# Designing a minibinder for a fungal Nudix hydrolase domain protein

The target is a Nudix hydrolase domain-containing protein from the saccharomyceta fungi. Its binding site spans several strands, a helix and the adjoining loops.

Target sequence: MSLSLAKVVKTEPLPEAEAAWTKLVKSTYTDPKGRSRTWEHAERRTRPKGSDVDGVGILAILEKSTGPEVLLQKQFRPPLDKIVIEVPAGLIDAGETAEEAAVRELKEETGYVGTVSETSPVMFNDPGFCNTNLRMIHVVVDLSLPENQPDGLKPELEENEFIETFSVPLSTFYAECKRLEGEGYAIDARVEELSRLGHQPRPASGVKITMKR

Starting binder, a 70-residue minibinder: SIFPVDPAHLKGLSPQGFDLALFLIKVPYKYMSRENLQEILEFIKEHKSEEKVKEMEAVIAKFDADEAAK

Predicted structure:
């Protein structure tokens, strides 16, 4: 089934009684002048009891014979009515650490088996609007393992999950993100930031001559 | 170097933005040149806390250990 067939056909107000995954809440708080104020925000209903974090994002570099590639995914996101370029990601299950969730989600969504190398601080998605958050997890994937070779990949996507996994050469990552944007894909903020971090702007031609770059 | 990082991209970042950027450097560090990693360390020494300096020194130590093992 092609991701391009996905589209939003209707958007309407969500009654509270029908809201299974998201809740809209109002906090009463004391501002820095000591005044009582309110603030409306969204929360996920799914954050595990005892966890401060909703989910994980996974950074994995595939060390192919042709060079390193960053592992990415395409997924249709109804709030944007667009196919979005993201890293593999998922929510943390009850009783699971962020690191355990990252390894599990990577395997389920891509079939790759890996081990955790680095865990980021908690990162907040849009704290003026919601309390949702995540940790970024670096997962090392050893392509020499039989389970990580093309014929060994056994992803475990559910029937209603439509995730296309691909990878992009690290050397052309910025240019590839620009190409994908031009084709109408939305680029996740963390993917944008990673692609820009490794981008070296070129000086203008005349300036380049004088700058000796 | 496959992933050259310009220290100018680190300027003006919020504390959380810098934490993300540093995390993002810790992933592809072995695809950067040692000179580039040293440039970033010098930026951090000038502008950030000793804790961040130690984090970046650890990245360079990993790079050096990887090179010695080749």
């Amino acid at each position: 089934m092609s991701l391009s067939l996905a589209k939003v056909v209707k958007t309407e107000p969500l009654p509270e009684a029908e809201a299974a995954w998201t809740k809209l809440v109002k906090s009463t708080y004391t501002d820095p002048k000591g005044r009582s104020r309110t603030w409306e925000h969204a929360e996920r209903r799914t954050r595990p009891k005892g966890s401060d974090v909703d989910g994980v994002g996974i950074l994995a570099i595939l060390e192919k014979s042709t060079g390193p590639e960053v592992l990415l995914q395409k997924q249709f996101r109804p709030p944007l009515d667009k196919i979005v370029i993201e890293v593999p990601a998922g929510l943390i299950d009850a009783g699971e650490t962020a690191e355990e969730a990252a390894v599990r989600e990577l395997k389920e969504e891509t079939g790759y088996v890996g081990t955790v190398s680095e865990t980021s601080p908690v990162m907040f998605n849009d704290p003026g609007f919601c309390n949702t958050n995540l940790r970024m997890i670096h997962v090392v994937v050893d392509l020499s393992l039989p389970e990580n070779q093309p014929d060994g990949l056994k992803p475990e996507l559910e029937e209603n999950e439509f995730i296309e996994t691909f990878s992009v050469p690290l050397s052309t990552f910025y240019a590839e993100c620009k190409r994908l944007e031009g084709e109408g894909y939305a680029i996740d903020a963390r993917v944008e930031e990673l692609s820009r971090l490794g981008h070296q702007p070129r000086p203008a031609s005349g300036v380049k001559i004088t700058m000796k770059r | 170097s496959i992933f050259p990082v310009d220290p100018a991209h680190l300027k003006g970042l919020s504390p959380q933005g810098f934490d993300l950027a540093l995390f993002l450097i810790k992933v592809p560090y072995k695809y950067m040149s040692r000179e580039n990693l040293q440039e970033i360390l010098e930026f951090i020494k000038e502008h950030k806390s000793e804790e961040k300096v130690k984090e970046m020194e650890a990245v360079i130590a990993k790079f050096d250990a990887d090179e010695a093992a080749k």

All structures and effects described here are a model's predictions, unverified by experiment. Each variant is compared with the reference, the best design so far, which is initially the starting binder. Mutations are always in the binder, and the residues they contact are the target's.

## The binder's first two helices

Problem: Is F3M/D6N/F23Y likely to gain or lose affinity? In the N-terminal loop, F3 touches L170, L197 and G198, and D6 grazes L197, Q200 and P201. On helix 2, F23 nestles among L59, E118, T119, S120, M136, I137 and H138.

Solution: It is predicted to lose a great deal. No reliable binding pose emerges, so there are no new contacts to read, and no single mutation can be blamed.

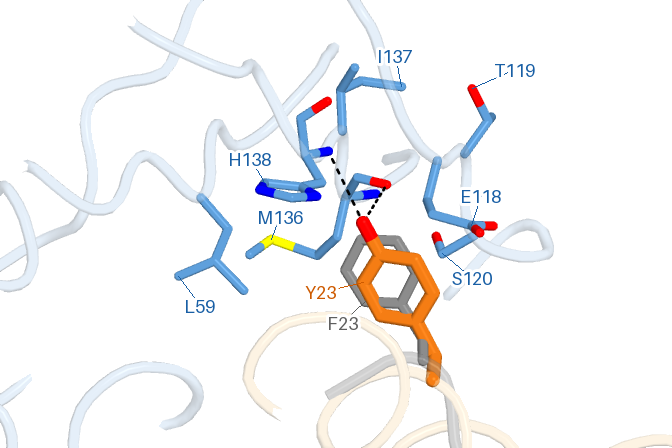
F23Y amid L59, E118, M136 and H138, with the old side chain gray, the new one orange and target residues blue. The close-ups each come from a single predicted structure, whose polar contacts are dashed; only those that persist from model to model count as bonds in the text.

Problem: Is H9N/Q16L/F23L a gain or a loss, in your view? H9, on helix 1, touches L197 and hydrogen-bonds to the R196 backbone. Q16, on helix 2, meets M123, and F23 fills the pocket around M136.

Solution: Seemingly a large loss of predicted binding. N9 bonds to the backbone of R196, L197 and H199, and L16 keeps M123, but L23 retains only M136. An underfilled pocket is plausible, though the mutations are not separated.

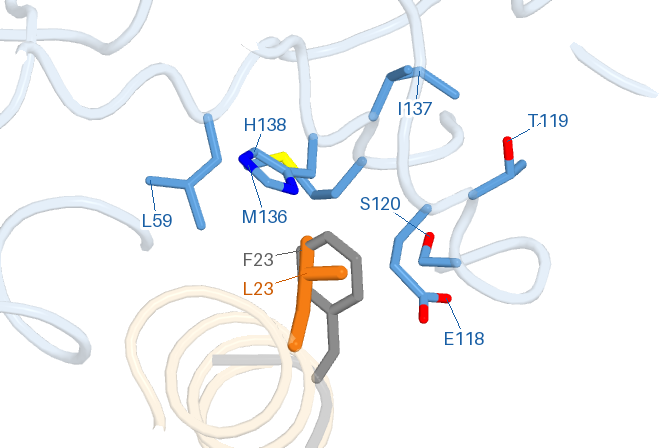
F23L beside L59, E118, M136 and H138.

Problem: Does H9Y alone gain or lose affinity, given histidine's contact with L197 and its bond to the R196 backbone?

Solution: Neither; predicted affinity is about conserved, and the reference stands. Y9 gives up the bond but lies against L197 and Q200, which may compensate.

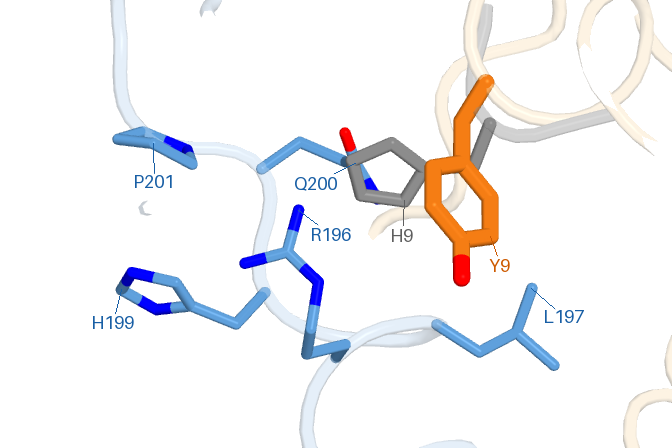
H9Y near R196, L197 and Q200.

## The loops and the strand surface

Problem: What would you expect Y31L to do to binding? Y31, in the loop after helix 2, covers I61, P68 and L170 and hydrogen-bonds to E63.

Solution: The prediction is weaker binding. L31 reaches only P68, probably because leucine lacks both the ring's span and the hydroxyl that can pair with E63.

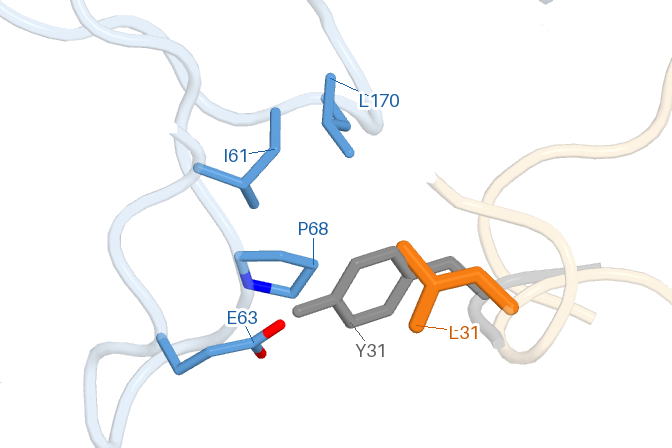
Y31L with I61, E63, P68 and L170.

Problem: Is F3N, which replaces the ring lying on L170, L197 and G198, likely to gain or lose affinity?

Solution: It is expected to lose heavily. N3 touches only G198, and the binder's I2 slips off P68 and S171. A small polar amide seems unable to anchor this loop between the target's leucines.

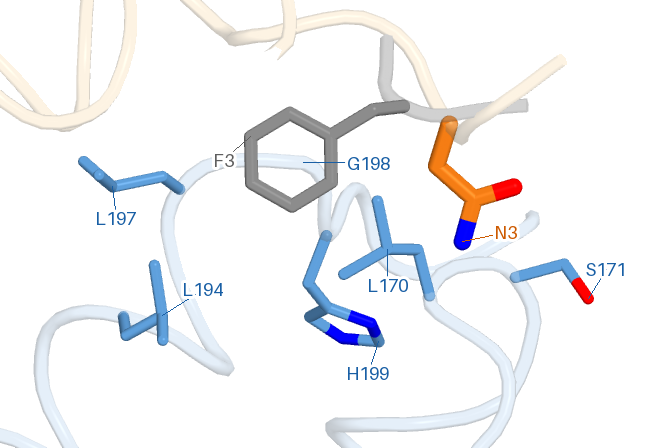
F3N near L170, L197 and G198.

Problem: Would you call F23H a gain or a loss? F23 spans the pocket from L59 and E118–S120 to M136–H138.

Solution: A loss, as modelled. H23 keeps E118–S120 and bonds to the M136 backbone, but leaves L59, I137 and H138. The smaller, more polar ring apparently sacrifices more packing than a hydrogen bond repays.

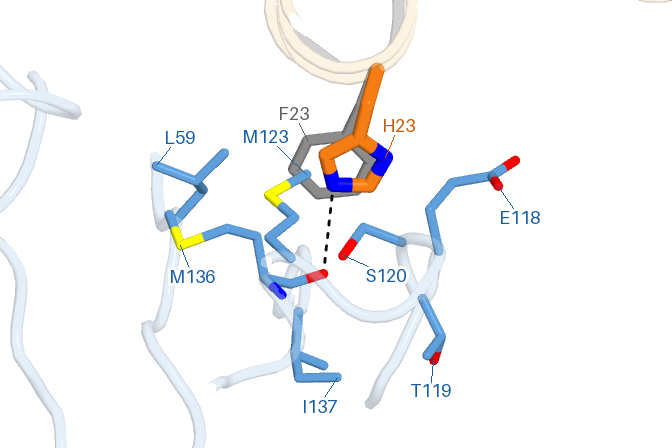
F23H with L59, E118, S120 and M136.

Problem: Does A21S/K26E/K30H gain or lose affinity? On helix 2, A21 skims L197 and K26 skims E118, while K30, in the next loop, forms a salt bridge with E63.

Solution: It loses much of its predicted affinity and cannot be placed with confidence. Removing positive charge near two target glutamates, and adding a negative one, could be responsible, but no mutation is tested alone.

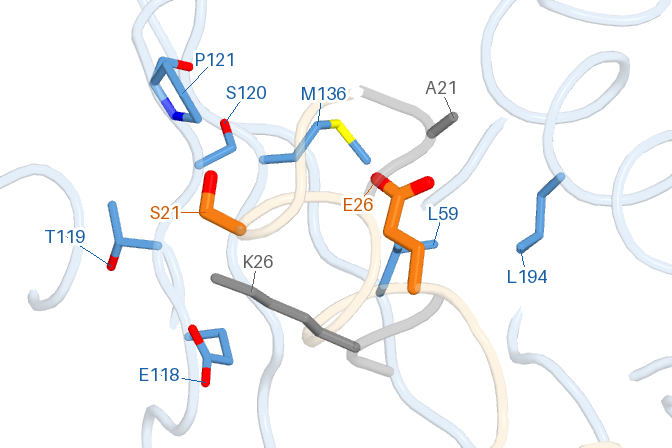
K26E and A21S, overlaid on the reference's pose, with E118, M136 and L194.

Problem: What, if anything, should S49P do to binding? S49 sits in a loop with no lasting target contact.

Solution: Probably nothing, by the prediction, and the reference is retained. P49 also stays clear of the target, and the loop seems to tolerate proline's rigidity.

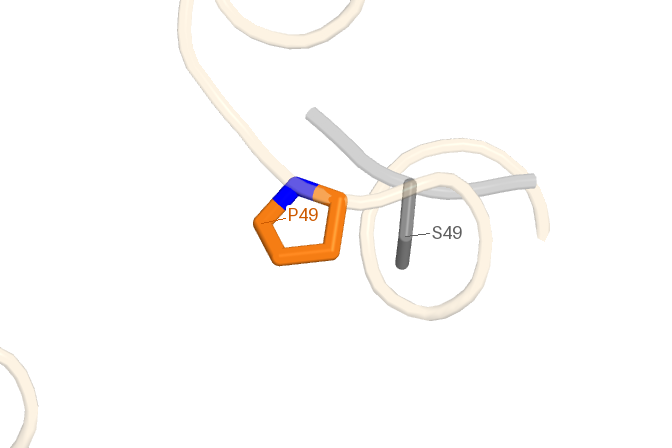
S49P, with no target residue close enough to draw.

Problem: Is F23N likely to gain or lose affinity? It replaces the ring enclosed by L59, E118–S120 and M136–H138.

Solution: A large loss is predicted. N23 abandons those contacts and merely brushes P121 and M123. Asparagine fares worse than histidine, suggesting that this pocket needs both bulk and nonpolar surface.

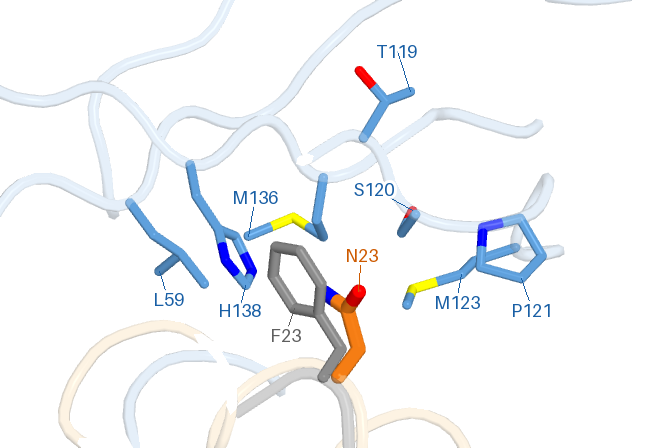
F23N near L59, P121, M123 and M136.

Problem: Is I2M/V27T/Y31K a gain or a loss? I2 touches P68, L170 and S171; V27, on helix 2, touches L59, I61 and H138; Y31 covers I61, P68 and L170 and bonds to E63.

Solution: Seemingly a severe loss in modelled binding, with no dependable pose. Threonine and lysine bring polarity to a largely hydrophobic patch, a possible cause, though individual shares are unknown.

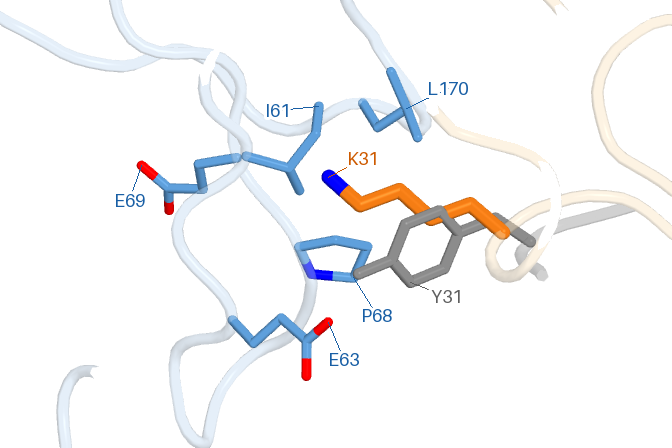
Y31K, overlaid on the reference's pose, with I61, E63, P68 and L170.

Problem: Does F3S gain or lose affinity relative to phenylalanine resting on L170, L197 and G198?

Solution: Predicted affinity falls sharply. S3 touches G198 and bonds to its backbone, but both leucine contacts vanish and the binder's I2 again leaves P68 and S171. As with asparagine, missing hydrophobic bulk is the likely cause.

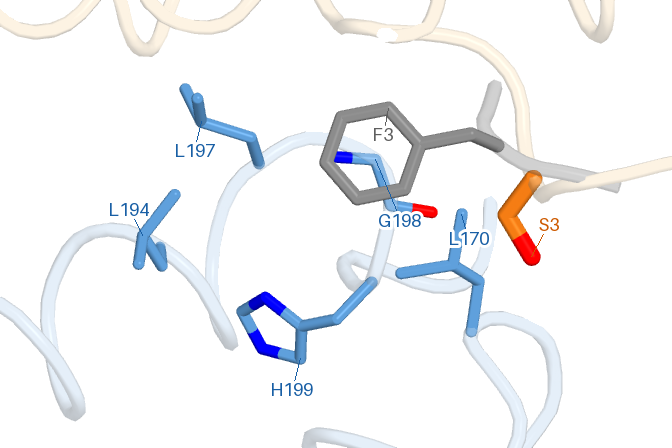
F3S near L170, L197 and G198.

## Along the target's helix

Problem: What would you expect of H9Y/L20N/L24Y? H9 meets R196 and L197. On helix 2, L20 touches M123, and L24 touches E193, L194 and L197.

Solution: Binding is predicted to strengthen greatly, and this becomes the reference. Y9 lies on R196 and L197, N20 keeps M123, and Y24 touches L59 and L194 while hydrogen-bonding to E193. Tyrosine may suit a hydrophobic recess with a polar edge. H9Y alone was neutral, which points toward the helix 2 pair without isolating either.

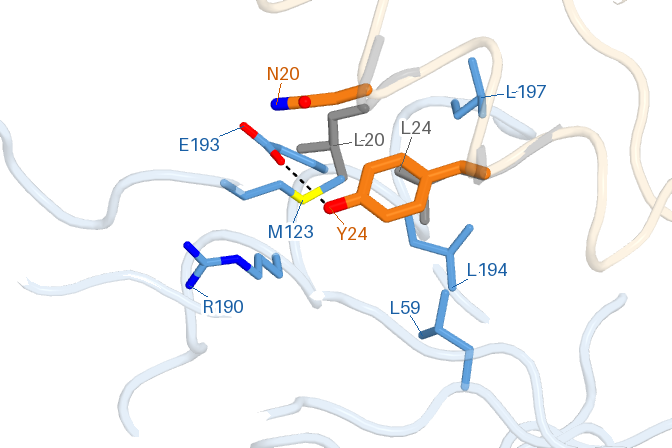
L24Y and L20N with L59, M123, E193 and L194.

Problem: Is N20L, which restores leucine where asparagine now touches M123, likely to gain or lose affinity?

Solution: It is expected to lose affinity, so N20 stays. L20 still meets only M123, while the binder's Y24 loses its bond to E193. In this setting, asparagine may help support that polar arrangement.

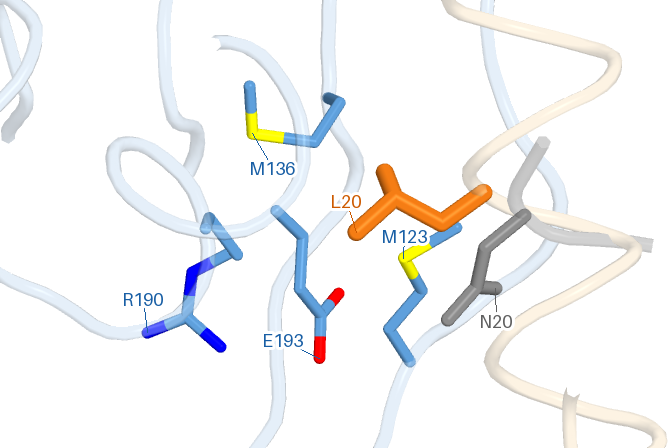
N20L with M123, M136, R190 and E193.

Problem: Would you judge I25F a gain or a loss? I25, on helix 2, only just reaches L197.

Solution: A predicted loss. F25 makes fuller contact with L197 and the binder's N20 gains a bond to E193, although its Y31 loses packing against E63. The contacts do not clearly explain the result.

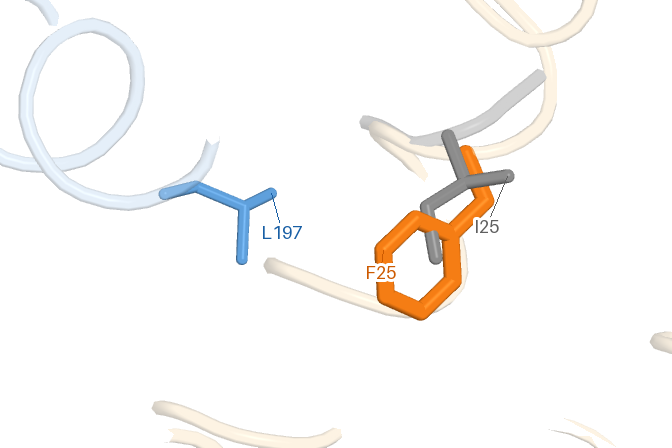
I25F beside L197.

## The edges of the site

Problem: Does I2M/N20I/K26T gain or lose affinity? I2 touches P68, L170 and S171, N20 touches M123, and K26 rests against E118.

Solution: It loses affinity in the model. M2 and I20 keep their partners, but T26 only grazes E118 and H138, and the binder's Y24 loses its E193 bond. Either change could matter.

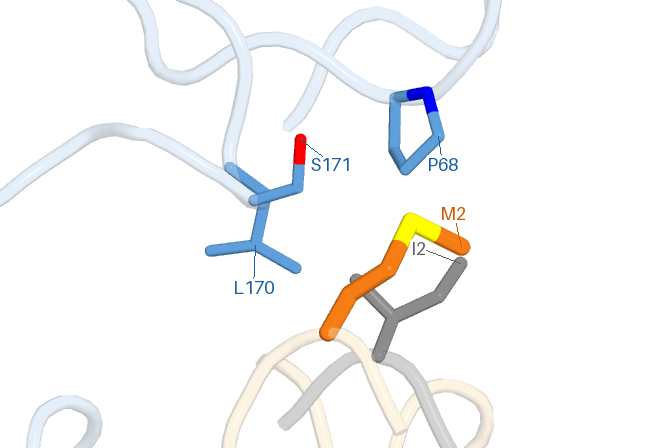
I2M with P68, L170 and S171.

Problem: What should I2Y/D6N/K26R do to binding? I2 lies on P68, L170 and S171, D6 on Q200, and K26 on E118.

Solution: Weaken it greatly, according to the prediction. Y2 trades S171 for G67, N6 keeps Q200, and R26 forms a salt bridge with E118, while the binder's P4 leaves Q200. These modest shifts hardly account for so large a drop.

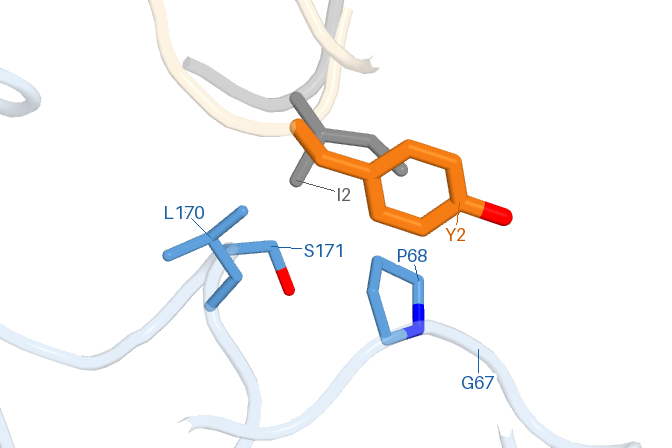
I2Y with G67, P68, L170 and S171.

Problem: Is P28L likely to gain or lose affinity? P28, late in helix 2, makes glancing contact with I61 and L170.

Solution: It is predicted to gain, and it becomes the reference. L28 settles against I61, and the binder's F3 reaches L194, although its Y24 loses the E193 bond. Leucine probably fills this hydrophobic spot better and, unlike proline, offers a backbone hydrogen bond within the helix.

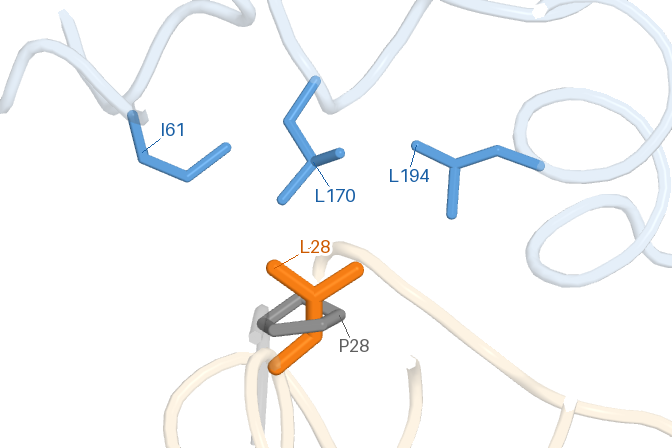
P28L with I61, L170 and L194.

Problem: With L28 in place and N20 still touching M123, is N20L a gain or a loss?

Solution: Seemingly a gain in predicted binding, and it is carried forward. L20 now reaches R190 and E193 as well as M123. The bond from the binder's Y24 to E193 is already absent, so leucine may add packing without its earlier cost. The same mutation can have opposite effects in different backgrounds.

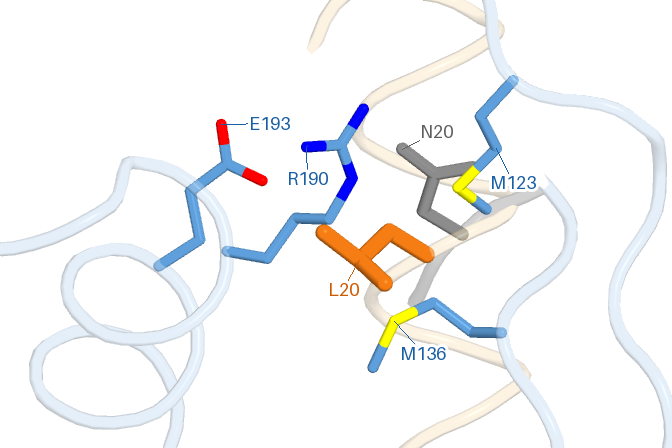
N20L with M123, M136, R190 and E193.

## The whole interface

The best design carries H9Y/L24Y/P28L, with position 20 back at leucine. It is predicted to bind far better than the starting binder, with a confidently modelled interface.

Final binder: SIFPVDPAYLKGLSPQGFDLALFYIKVLYKYMSRENLQEILEFIKEHKSEEKVKEMEAVIAKFDADEAAK

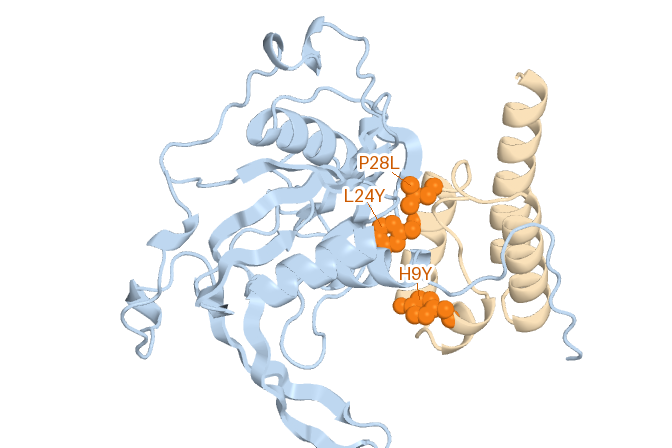
The final complex, with the target pale blue, the binder pale orange and side chains that differ from the start as orange spheres.

The predictions favor large hydrophobic anchors: the binder's F23 in the pocket around L59 and M136, and its F3 between L170, L194 and L197. They favor Y31, whose ring covers P68 and L170 while its hydroxyl pairs with E63, and leucine at 28 against I61. With L28 present, leucine is also preferred at 20.

The binder's Y24, never tested alone, ends up against L59, M136, L194 and L197 and bonded to the R190 backbone. Position 9 accepts histidine or tyrosine. The binder's K26, K30 and K62 complement the target's E118 and E63, and its E39 pairs with R202, though their separate contributions are untested.

The predictions argue against small or polar replacements at binder positions 3 and 23, leucine at 31 and phenylalanine at 25. At the anchors, a new hydrogen bond does not appear to make up for lost hydrophobic packing.